Biochemist: The target is an AraC family ligand binding domain-containing protein from Streptomyces: MEQALWTRARLGRCGPSLDLLTARFDKHVYSPHAHDEFTVGVCVGGSEVIDYRGGHIRTGPGSIVVLAPDEVHTGGPGNATDGYAYRALYADTTLLTEGTLGGLPHFREPLIDDPELAAAILSTHTELSACPDPLETESR

The starting binder is a nanobody: EVQLVESGGGLVQTGDSLRLSCAASGSTSSILVTAWFRQAPGKQRELVARVEYNGKTEYADFAKVRFTISRDTAKQTVYLQMSSLRPEDTAVYYCAVGTLFRQYWGQGTQVTVSS

Backbone model:
Amino acid sequence: MEQALWTRARLGRCGPSLDLLTARFDKHVYSPHAHDEFTVGVCVGGSEVIDYRGGHIRTGPGSIVVLAPDEVHTGGPGNATDGYAYRALYADTTLLTEGTLGGLPHFREPLIDDPELAAAILSTHTELSACPDPLETESR
Amino acid sequence: EVQLVESGGGLVQTGDSLRLSCAASGSTSSILVTAWFRQAPGKQRELVARVEYNGKTEYADFAKVRFTISRDTAKQTVYLQMSSLRPEDTAVYYCAVGTLFRQYWGQGTQVTVSS
């Protein structure tokens, strides 16, 4: 079953917001596109192929993908059978620097193999996605 | 949310050692960096030392020789071992952690070094 679940999380009462994506696709292919935000994604299933900066990024579970703002990229299944699933964060670059007490230089490369970092990114994604649901908050 | 509790501060004499502790609780799996800062009366808060999730460390120049930051991931605790303390090390020491987007700060622990 293909799925794209978007969530918008707010950092503090008067703070900035960011978009979160939990996605699973069998055959979906993204046309070339760009975001205003810094994109950090972790593959959680299958394999994705992303055209980026004139090359190809191939992911597997645990792979971290980092895409700079305003840079064109694609996305699609890395093979014919497994589809791809990932969780992504879309945030202004300054948010990353401020949150990490001066930033982590690891985010200079578009494909990162770092299980501890992947786990921390996924934990942050889960935490922010589980912040009070706007609908759930009003139902309380 | 991450909560931080600093401990280990106190009044000591020049030349003594102290070990500060920063215990983290809550959503600790999202922590990417832990750091110690200090603030002396009338001065701006300054970095003392930091340790990243992968063990990489960074120290301020004044701390490079005399202070050591270390991490015990099983206890979710980060330590600052301070040796050869001097009166100019007198300050409130703060633990801070960073996640991808958020910082969390402890309330601070006072270190006072007498002549």
């Amino acid at each position: 079953m293909e799925q794209a679940l978007w969530t918008r999380a707010r950092l503090g009462r008067c703070g900035p917001s960011l978009d979160l994506l939990t996605a699973r696709f069998d055959k979906h292919v993204y046309s070339p596109h760009a975001h205003d935000e810094f994109t950090v994604g972790v593959c959680v299933g299958g394999s994705e192929v992303i055209d980026y900066r004139g090359g190809h990024i191939r992911t597997g579970p645990g792979s971290i993908v980092v895409l700079a703002p305003d840079e064109v990229h694609t996305g699609g299944p890395g093979n014919a059978t497994d589809g791809y699933a990932y969780r992504a964060l879309y945030a202004d670059t300054t948010l990353l620097t401020e949150g990490t007490l001066g930033g982590l230089p690891h985010f200079r490369e578009p494909l990162i193999d770092d299980p501890e970092l992947a786990a921390a990114i996924l934990s942050t994604h889960t935490e922010l996605s589980a912040c009070p649901d706007p609908l759930e908050t009003e139902s309380r | 949310e991450v909560q931080l509790v600093e401990s280990g501060g106190g009044l000591v004499q020049t030349g003594d050692s102290l070990r500060l502790s920063c215990a983290a609780s809550g959503s600790t799996s999202s922590i990417l960096v832990t750091a110690w800062f200090r603030q002396a009366p009338g001065k701006q808060r300054e970095l003392v030392a930091r340790v990243e999730y992968n063990g990489k460390t960074e120290y301020a120049d004044f701390a490079k020789v005399r202070f050591t930051i270390s991490r015990d991931t099983a206890k979710q605790t980060v330590y600052l071992q301070m040796s050869s303390l001097r009166p100019e090390d007198t300050a409130v020491y703060y633990c801070a952690v960073g996640t991808l987007f958020r910082q969390y700060w402890g309330q601070g622990t006072q270190v006072t070094v007498s002549s």

Structural biologist: Every structure and every verdict on binding here comes from computation rather than measurement.

Biochemist: Numbering sequentially along each chain, take p.Arg102Leu in the binder's CDR3, where the arginine rests against target Leu11. Is that a gain, a loss or a wash?

Structural biologist: A predicted loss. The variant has no reliable pose, so its contacts are unknown. Leucine might seem a natural partner for Leu11, but arginine's reach or polarity may matter here.

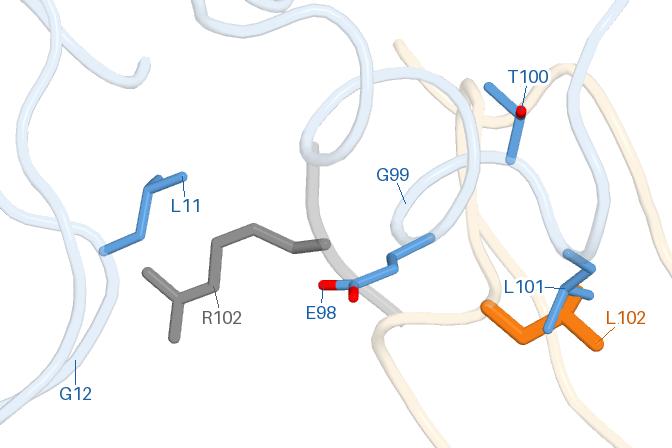
The p.Arg102Leu variant is overlaid on the earlier pose, with the old side chain gray, the new one orange and target residues, including Leu11 and Glu98, blue. The close-ups each come from a single predicted structure, whose polar contacts are dashed; the description keeps to bonds found in a majority of the models.

Biochemist: Binder Leu100, also in CDR3, touches target Phe107, Ile121 and Thr124. How should p.Leu100Val rank against the starting design?

Structural biologist: Below it in predicted binding, again without a dependable pose. Valine is shorter and branches nearer the backbone, so it may not reach into this largely hydrophobic patch.

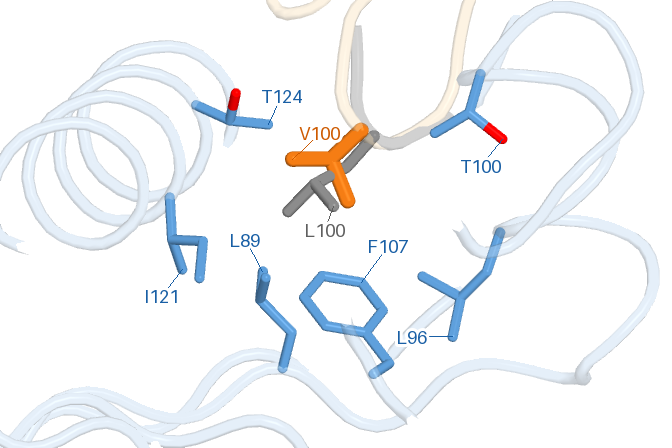
The p.Leu100Val change is shown with target Phe107, Ile121 and Thr124.

Biochemist: In CDR2, Tyr53 hydrogen-bonds to target Asp114 and lies against it, Glu116 and Leu117. Does p.Tyr53Val outperform the starting design?

Structural biologist: Yes, it is predicted to, and it becomes the best design so far. Val53 still meets Glu116 and Leu117, while binder Asn54 takes over the bond to Asp114. Binder Ser30 gains hydrogen bonds to target Glu127 and the Thr124 backbone, though binder Val33 leaves target Thr100. The smaller side chain may let the neighboring loops settle more favorably.

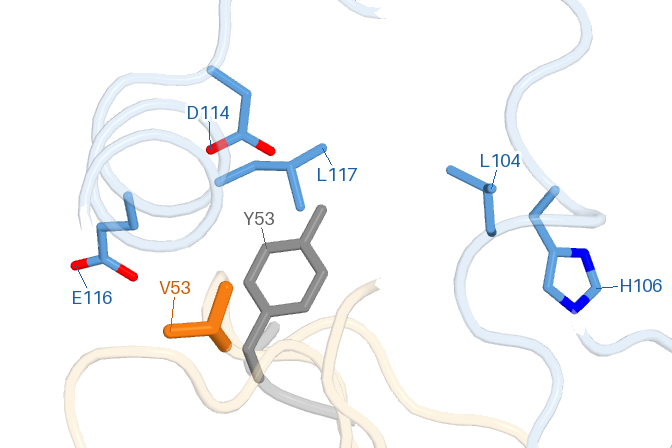
The p.Tyr53Val change is shown with target Asp114, Glu116 and Leu117.

Biochemist: Keeping Val53, assume we add p.Ala96Gly in CDR3. The alanine only grazes target Leu101. Is binding predicted to drop?

Structural biologist: Yes, it is predicted to drop. Glycine still grazes Leu101, and binder Trp105 now touches that leucine too, so the contacts don't explain the decline. Added backbone flexibility is one possible cost.

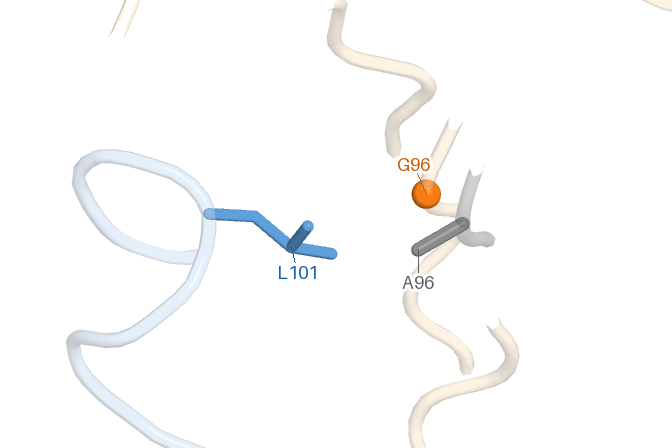
The p.Ala96Gly change is shown with target Leu101.

Biochemist: In CDR1, Ser27 brushes target Glu127, and Ser29 hydrogen-bonds to target Ser123. What would you anticipate from p.Ser27Asp with p.Ser29Lys?

Structural biologist: A decline in predicted binding. Asp27 puts a negative charge near Glu127, and Lys29 merely skims target Ala120 and Ser123. Hydrogen bonds from binder Ser30 to Glu127 and from binder Arg50 to the target's Leu101 backbone also disappear. Repulsion and lost bonds are both plausible causes, but neither change can be blamed separately.

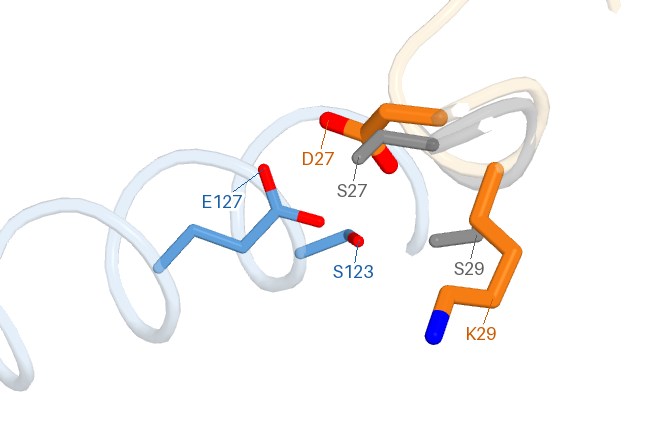
The p.Ser27Asp and p.Ser29Lys changes are shown with target Ser123 and Glu127.

Biochemist: In the best design so far, binder Leu100 sits against target Leu89. Does p.Leu100Met make a poorer binder?

Structural biologist: No, it is predicted to be about equivalent, so leucine stays. Met100 touches target Leu89, Leu96 and Ile121, and its backbone hydrogen-bonds with target Thr97. Binder Leu32 also meets target Leu104. Flexible, nonpolar methionine seems to fit, but the added contacts bring no clear advantage.

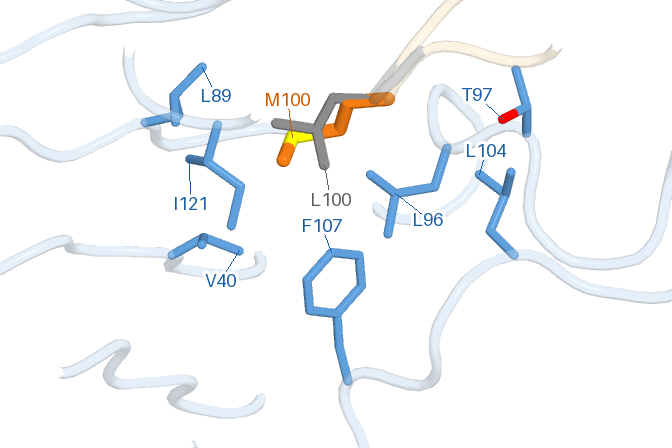
The p.Leu100Met change is shown with target Leu89, Leu96, Thr97 and Ile121.

Biochemist: A quick check on p.Asn54Arg, which replaces the CDR2 asparagine bonded to target Asp114: gain, loss or wash?

Structural biologist: A large predicted loss, with no trustworthy placement on the target. Arginine could pair with aspartate in principle, but it may be too long for a spot where asparagine already reaches its partner.

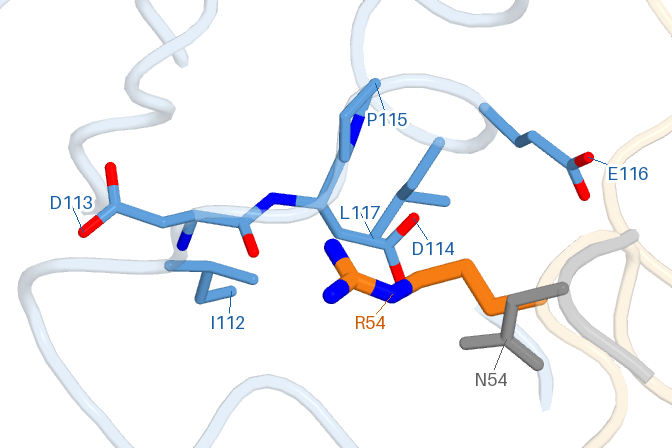
The p.Asn54Arg variant is overlaid on the earlier pose near target Asp114 and Glu116.

Biochemist: Ile31 in CDR1 makes only glancing contact with target Ala120. Where does p.Ile31Leu rank against the best design so far?

Structural biologist: Below it, by prediction. Leu31 is just as marginal at Ala120. Binder Ser30 and Val33 gain some packing, but binder Ser30 and Arg50 lose their hydrogen bonds to the target backbone at Thr124 and Leu101, respectively. Isoleucine may help indirectly by shaping the loop.

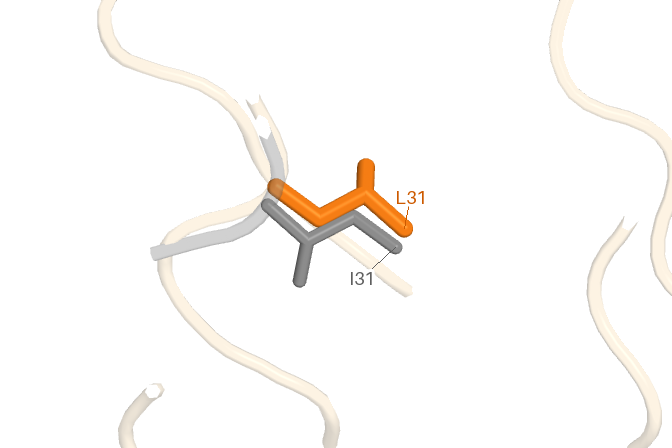
The p.Ile31Leu change is shown, with no target residue near enough to draw.

Biochemist: What about p.Asn54Ile, a nonpolar replacement for the binder's hydrogen-bond partner of target Asp114? Does it outperform the best design so far?

Structural biologist: No, it is predicted to underperform. Ile54 lies against target His106, Asp114 and Leu117, but its side chain cannot hydrogen-bond. Packing shifts elsewhere, and binder Ser30 loses its bond to the target's Thr124 backbone. Together with the arginine result, this suggests that position 54 needs a compact polar group.

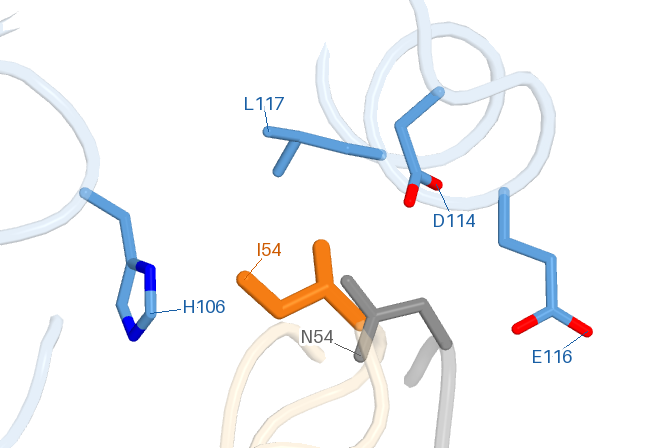
The p.Asn54Ile change is shown with target His106, Asp114 and Leu117.

Biochemist: Binder Val53 contacts target Glu116 and Leu117. Assuming p.Val53Pro is introduced, is binding predicted to drop?

Structural biologist: Yes, it is predicted to drop sharply, and no convincing pose emerges. Proline is close to valine in size, but it restricts the backbone and lacks an amide hydrogen, which could distort CDR2.

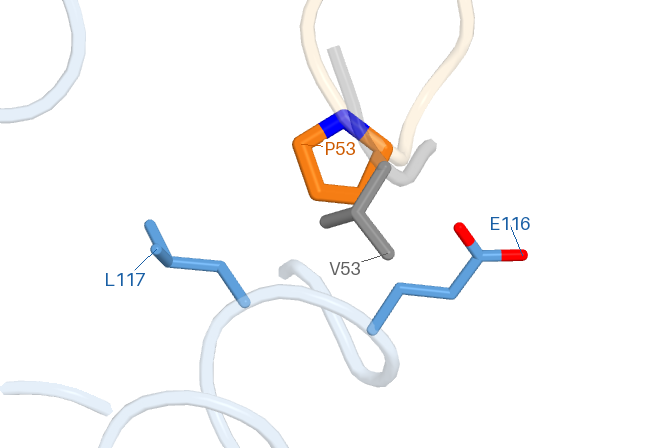
The p.Val53Pro change is shown with target Glu116 and Leu117.

Biochemist: Binder Asn54 bonds to target Asp114, and binder Leu100 touches target Leu89. What would you expect from combining p.Asn54Lys and p.Leu100Tyr?

Structural biologist: A steep decline in predicted binding, with the pose too uncertain to read. Lysine may share arginine's difficulty at 54, and tyrosine may crowd the hydrophobic patch. This variant cannot separate those effects.

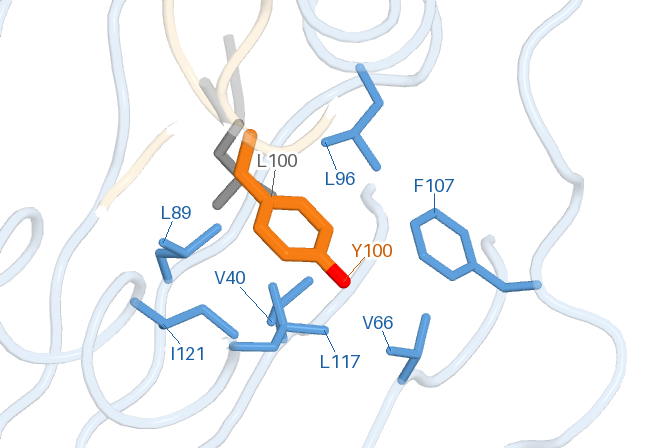
The p.Leu100Tyr change is shown with target Leu89, Leu96, Phe107 and Ile121.

Biochemist: Now pair p.Ser29Gly with p.Leu100Tyr. The serine bonds to target Ser123, and the leucine meets target Leu89. Is this a poorer binder than the best design so far?

Structural biologist: Yes, it is predicted to be far poorer, and its placement is unresolved. Glycine removes the bonding hydroxyl and may loosen CDR1. Both Tyr100 variants fare badly, which casts suspicion on the bulky, polar-tipped ring, although neither isolates it.

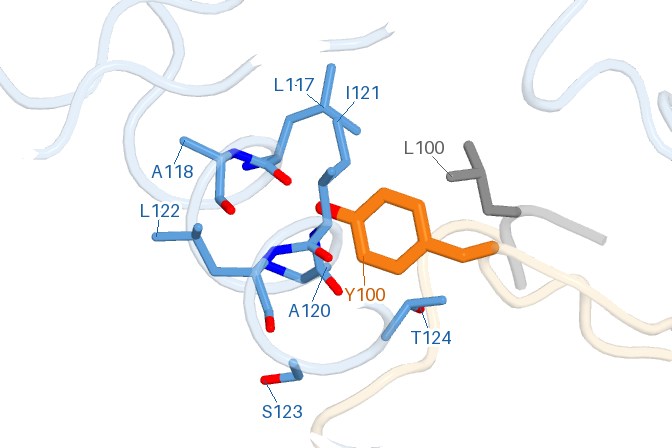
The p.Leu100Tyr change is overlaid on the earlier pose near target Ala120, Ile121 and Thr124.

Biochemist: In CDR3, Ala96 grazes target Leu101, and Gln103 rests against it. Is p.Ala96Gly with p.Gln103Glu a gain, a loss or a wash?

Structural biologist: A predicted gain, so both changes join Val53 in the best design so far. Gly96 still grazes Leu101, while Glu103 contacts both target Thr100 and Leu101. Binder Trp105 reaches Leu101 and binder Ser30 gains a hydrogen bond to target Thr124, though binder Arg50 loses its bond to the Leu101 backbone. Since Gly96 alone is unfavorable, glutamate appears to make the difference, perhaps by fitting this target loop better. Whether it needs the glycine is unknown.

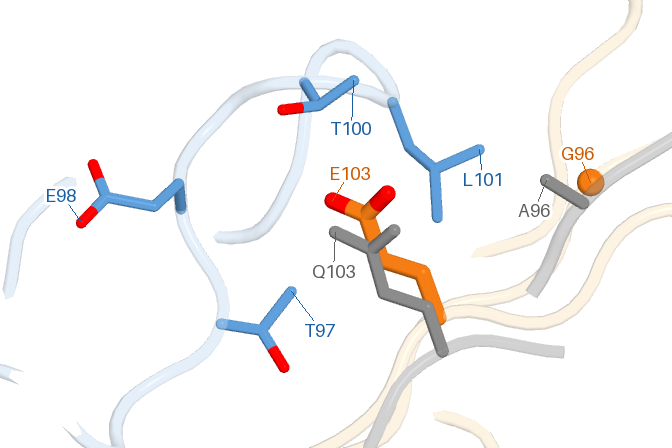
The p.Ala96Gly and p.Gln103Glu changes are shown with target Thr97, Thr100 and Leu101.

Biochemist: In CDR2, Arg50 now hydrogen-bonds to the target backbone at Gly102 and Gly103, while Asn54 holds target Asp114. How should p.Arg50His with p.Asn54Arg rank?

Structural biologist: Far below the best design so far in predicted binding, and without a reliable pose. Arg54 is very damaging alone in the earlier design and could account for this. The shorter histidine may also miss the backbone bonds, but its share is unclear.

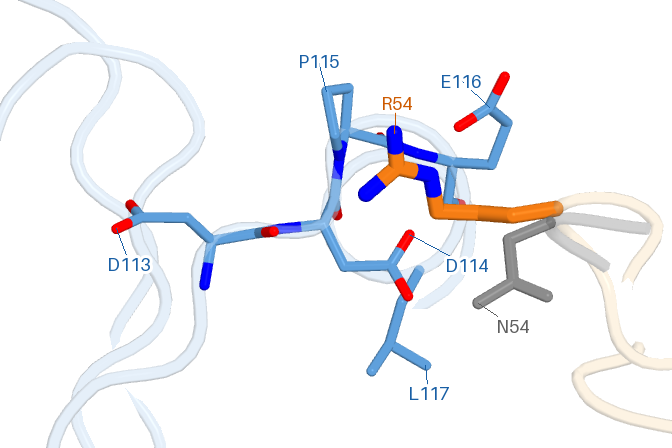
The p.Asn54Arg change is overlaid on the earlier pose near target Asp113, Asp114 and Glu116.

Biochemist: Glu52 in CDR2 just brushes target Pro105. Binder Leu100 now touches target Leu89, Leu96 and Phe107, with backbone bonds to Thr97. Does p.Glu52Lys with p.Leu100Met outperform the best design so far?

Structural biologist: Yes, it is predicted to, and both changes are kept. Lys52 lies against target Gly103. Met100 retains leucine's contacts and adds target Val40 and Ile121. Binder Ala35 meets target Leu101 and binder Arg50 regains its bond to that residue's backbone, while binder Phe101 loses target Ala91. Methionine alone is neutral in the earlier design, so lysine may help by settling CDR2 against the target loop. The background differs, however, so neither change earns sole credit.

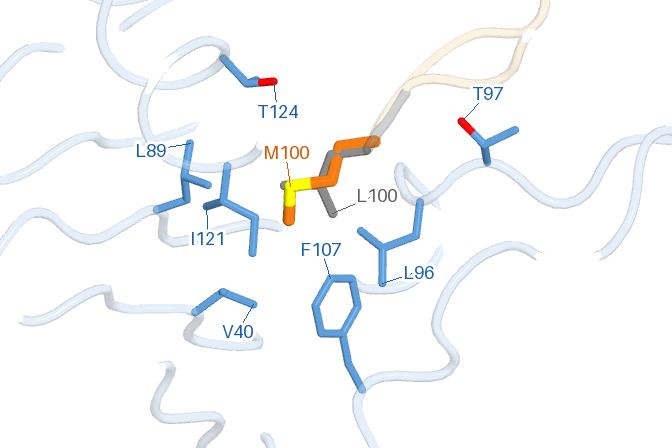
The p.Leu100Met change is shown with target Val40, Leu89, Phe107 and Ile121.

Biochemist: Which design is best overall?

Structural biologist: The one carrying p.Glu52Lys, p.Tyr53Val, p.Ala96Gly, p.Leu100Met and p.Gln103Glu. It is predicted to bind far better than the start, and its interface is modelled with confidence. Its sequence is: EVQLVESGGGLVQTGDSLRLSCAASGSTSSILVTAWFRQAPGKQRELVARVKVNGKTEYADFAKVRFTISRDTAKQTVYLQMSSLRPEDTAVYYCGVGTMFREYWGQGTQVTVSS

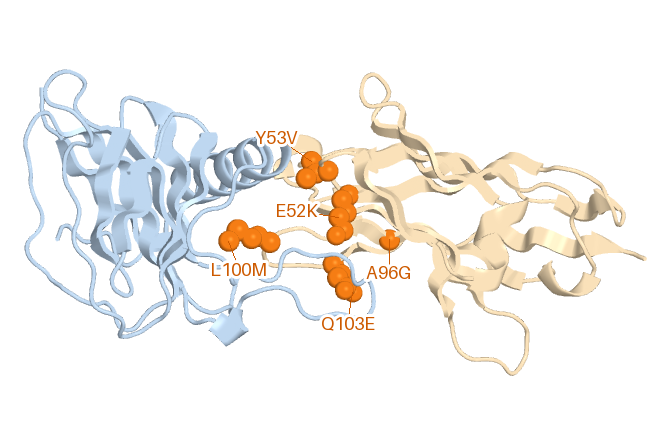
The whole final complex shows the target in pale blue, the binder in pale orange and side chains that differ from the start as orange spheres.

Biochemist: So what does this target want from a binder?

Structural biologist: The predictions favor a hydrophobic CDR3 anchor. Methionine or leucine at binder position 100 fits against target Leu89, Leu96 and Phe107. Binder Phe101, never varied, sits among target Leu11, Leu18, Leu95, Leu96 and Leu128, while the CDR3 backbone hydrogen-bonds to target Thr97.

They also favor enclosing target Leu101 with binder Val33, Ala35, Phe37 and Trp105. In the final model, binder Arg50 and Glu103 hydrogen-bond to that target loop's backbone, and binder Lys52 rests alongside. Elsewhere, they favor compact valine at 53 against target Glu116 and Leu117, asparagine at 54 for target Asp114, and a CDR1 that keeps Ser30 bonded to target Thr124 and Glu127.

In the binder, the predictions argue against valine at 100, leucine at 31 or 102, proline at 53, long basic or nonpolar replacements at 54, and Gly96 without Glu103. Tyr100, Asp27 and replacing Ser29 also look unfavorable, though that evidence comes only from paired changes.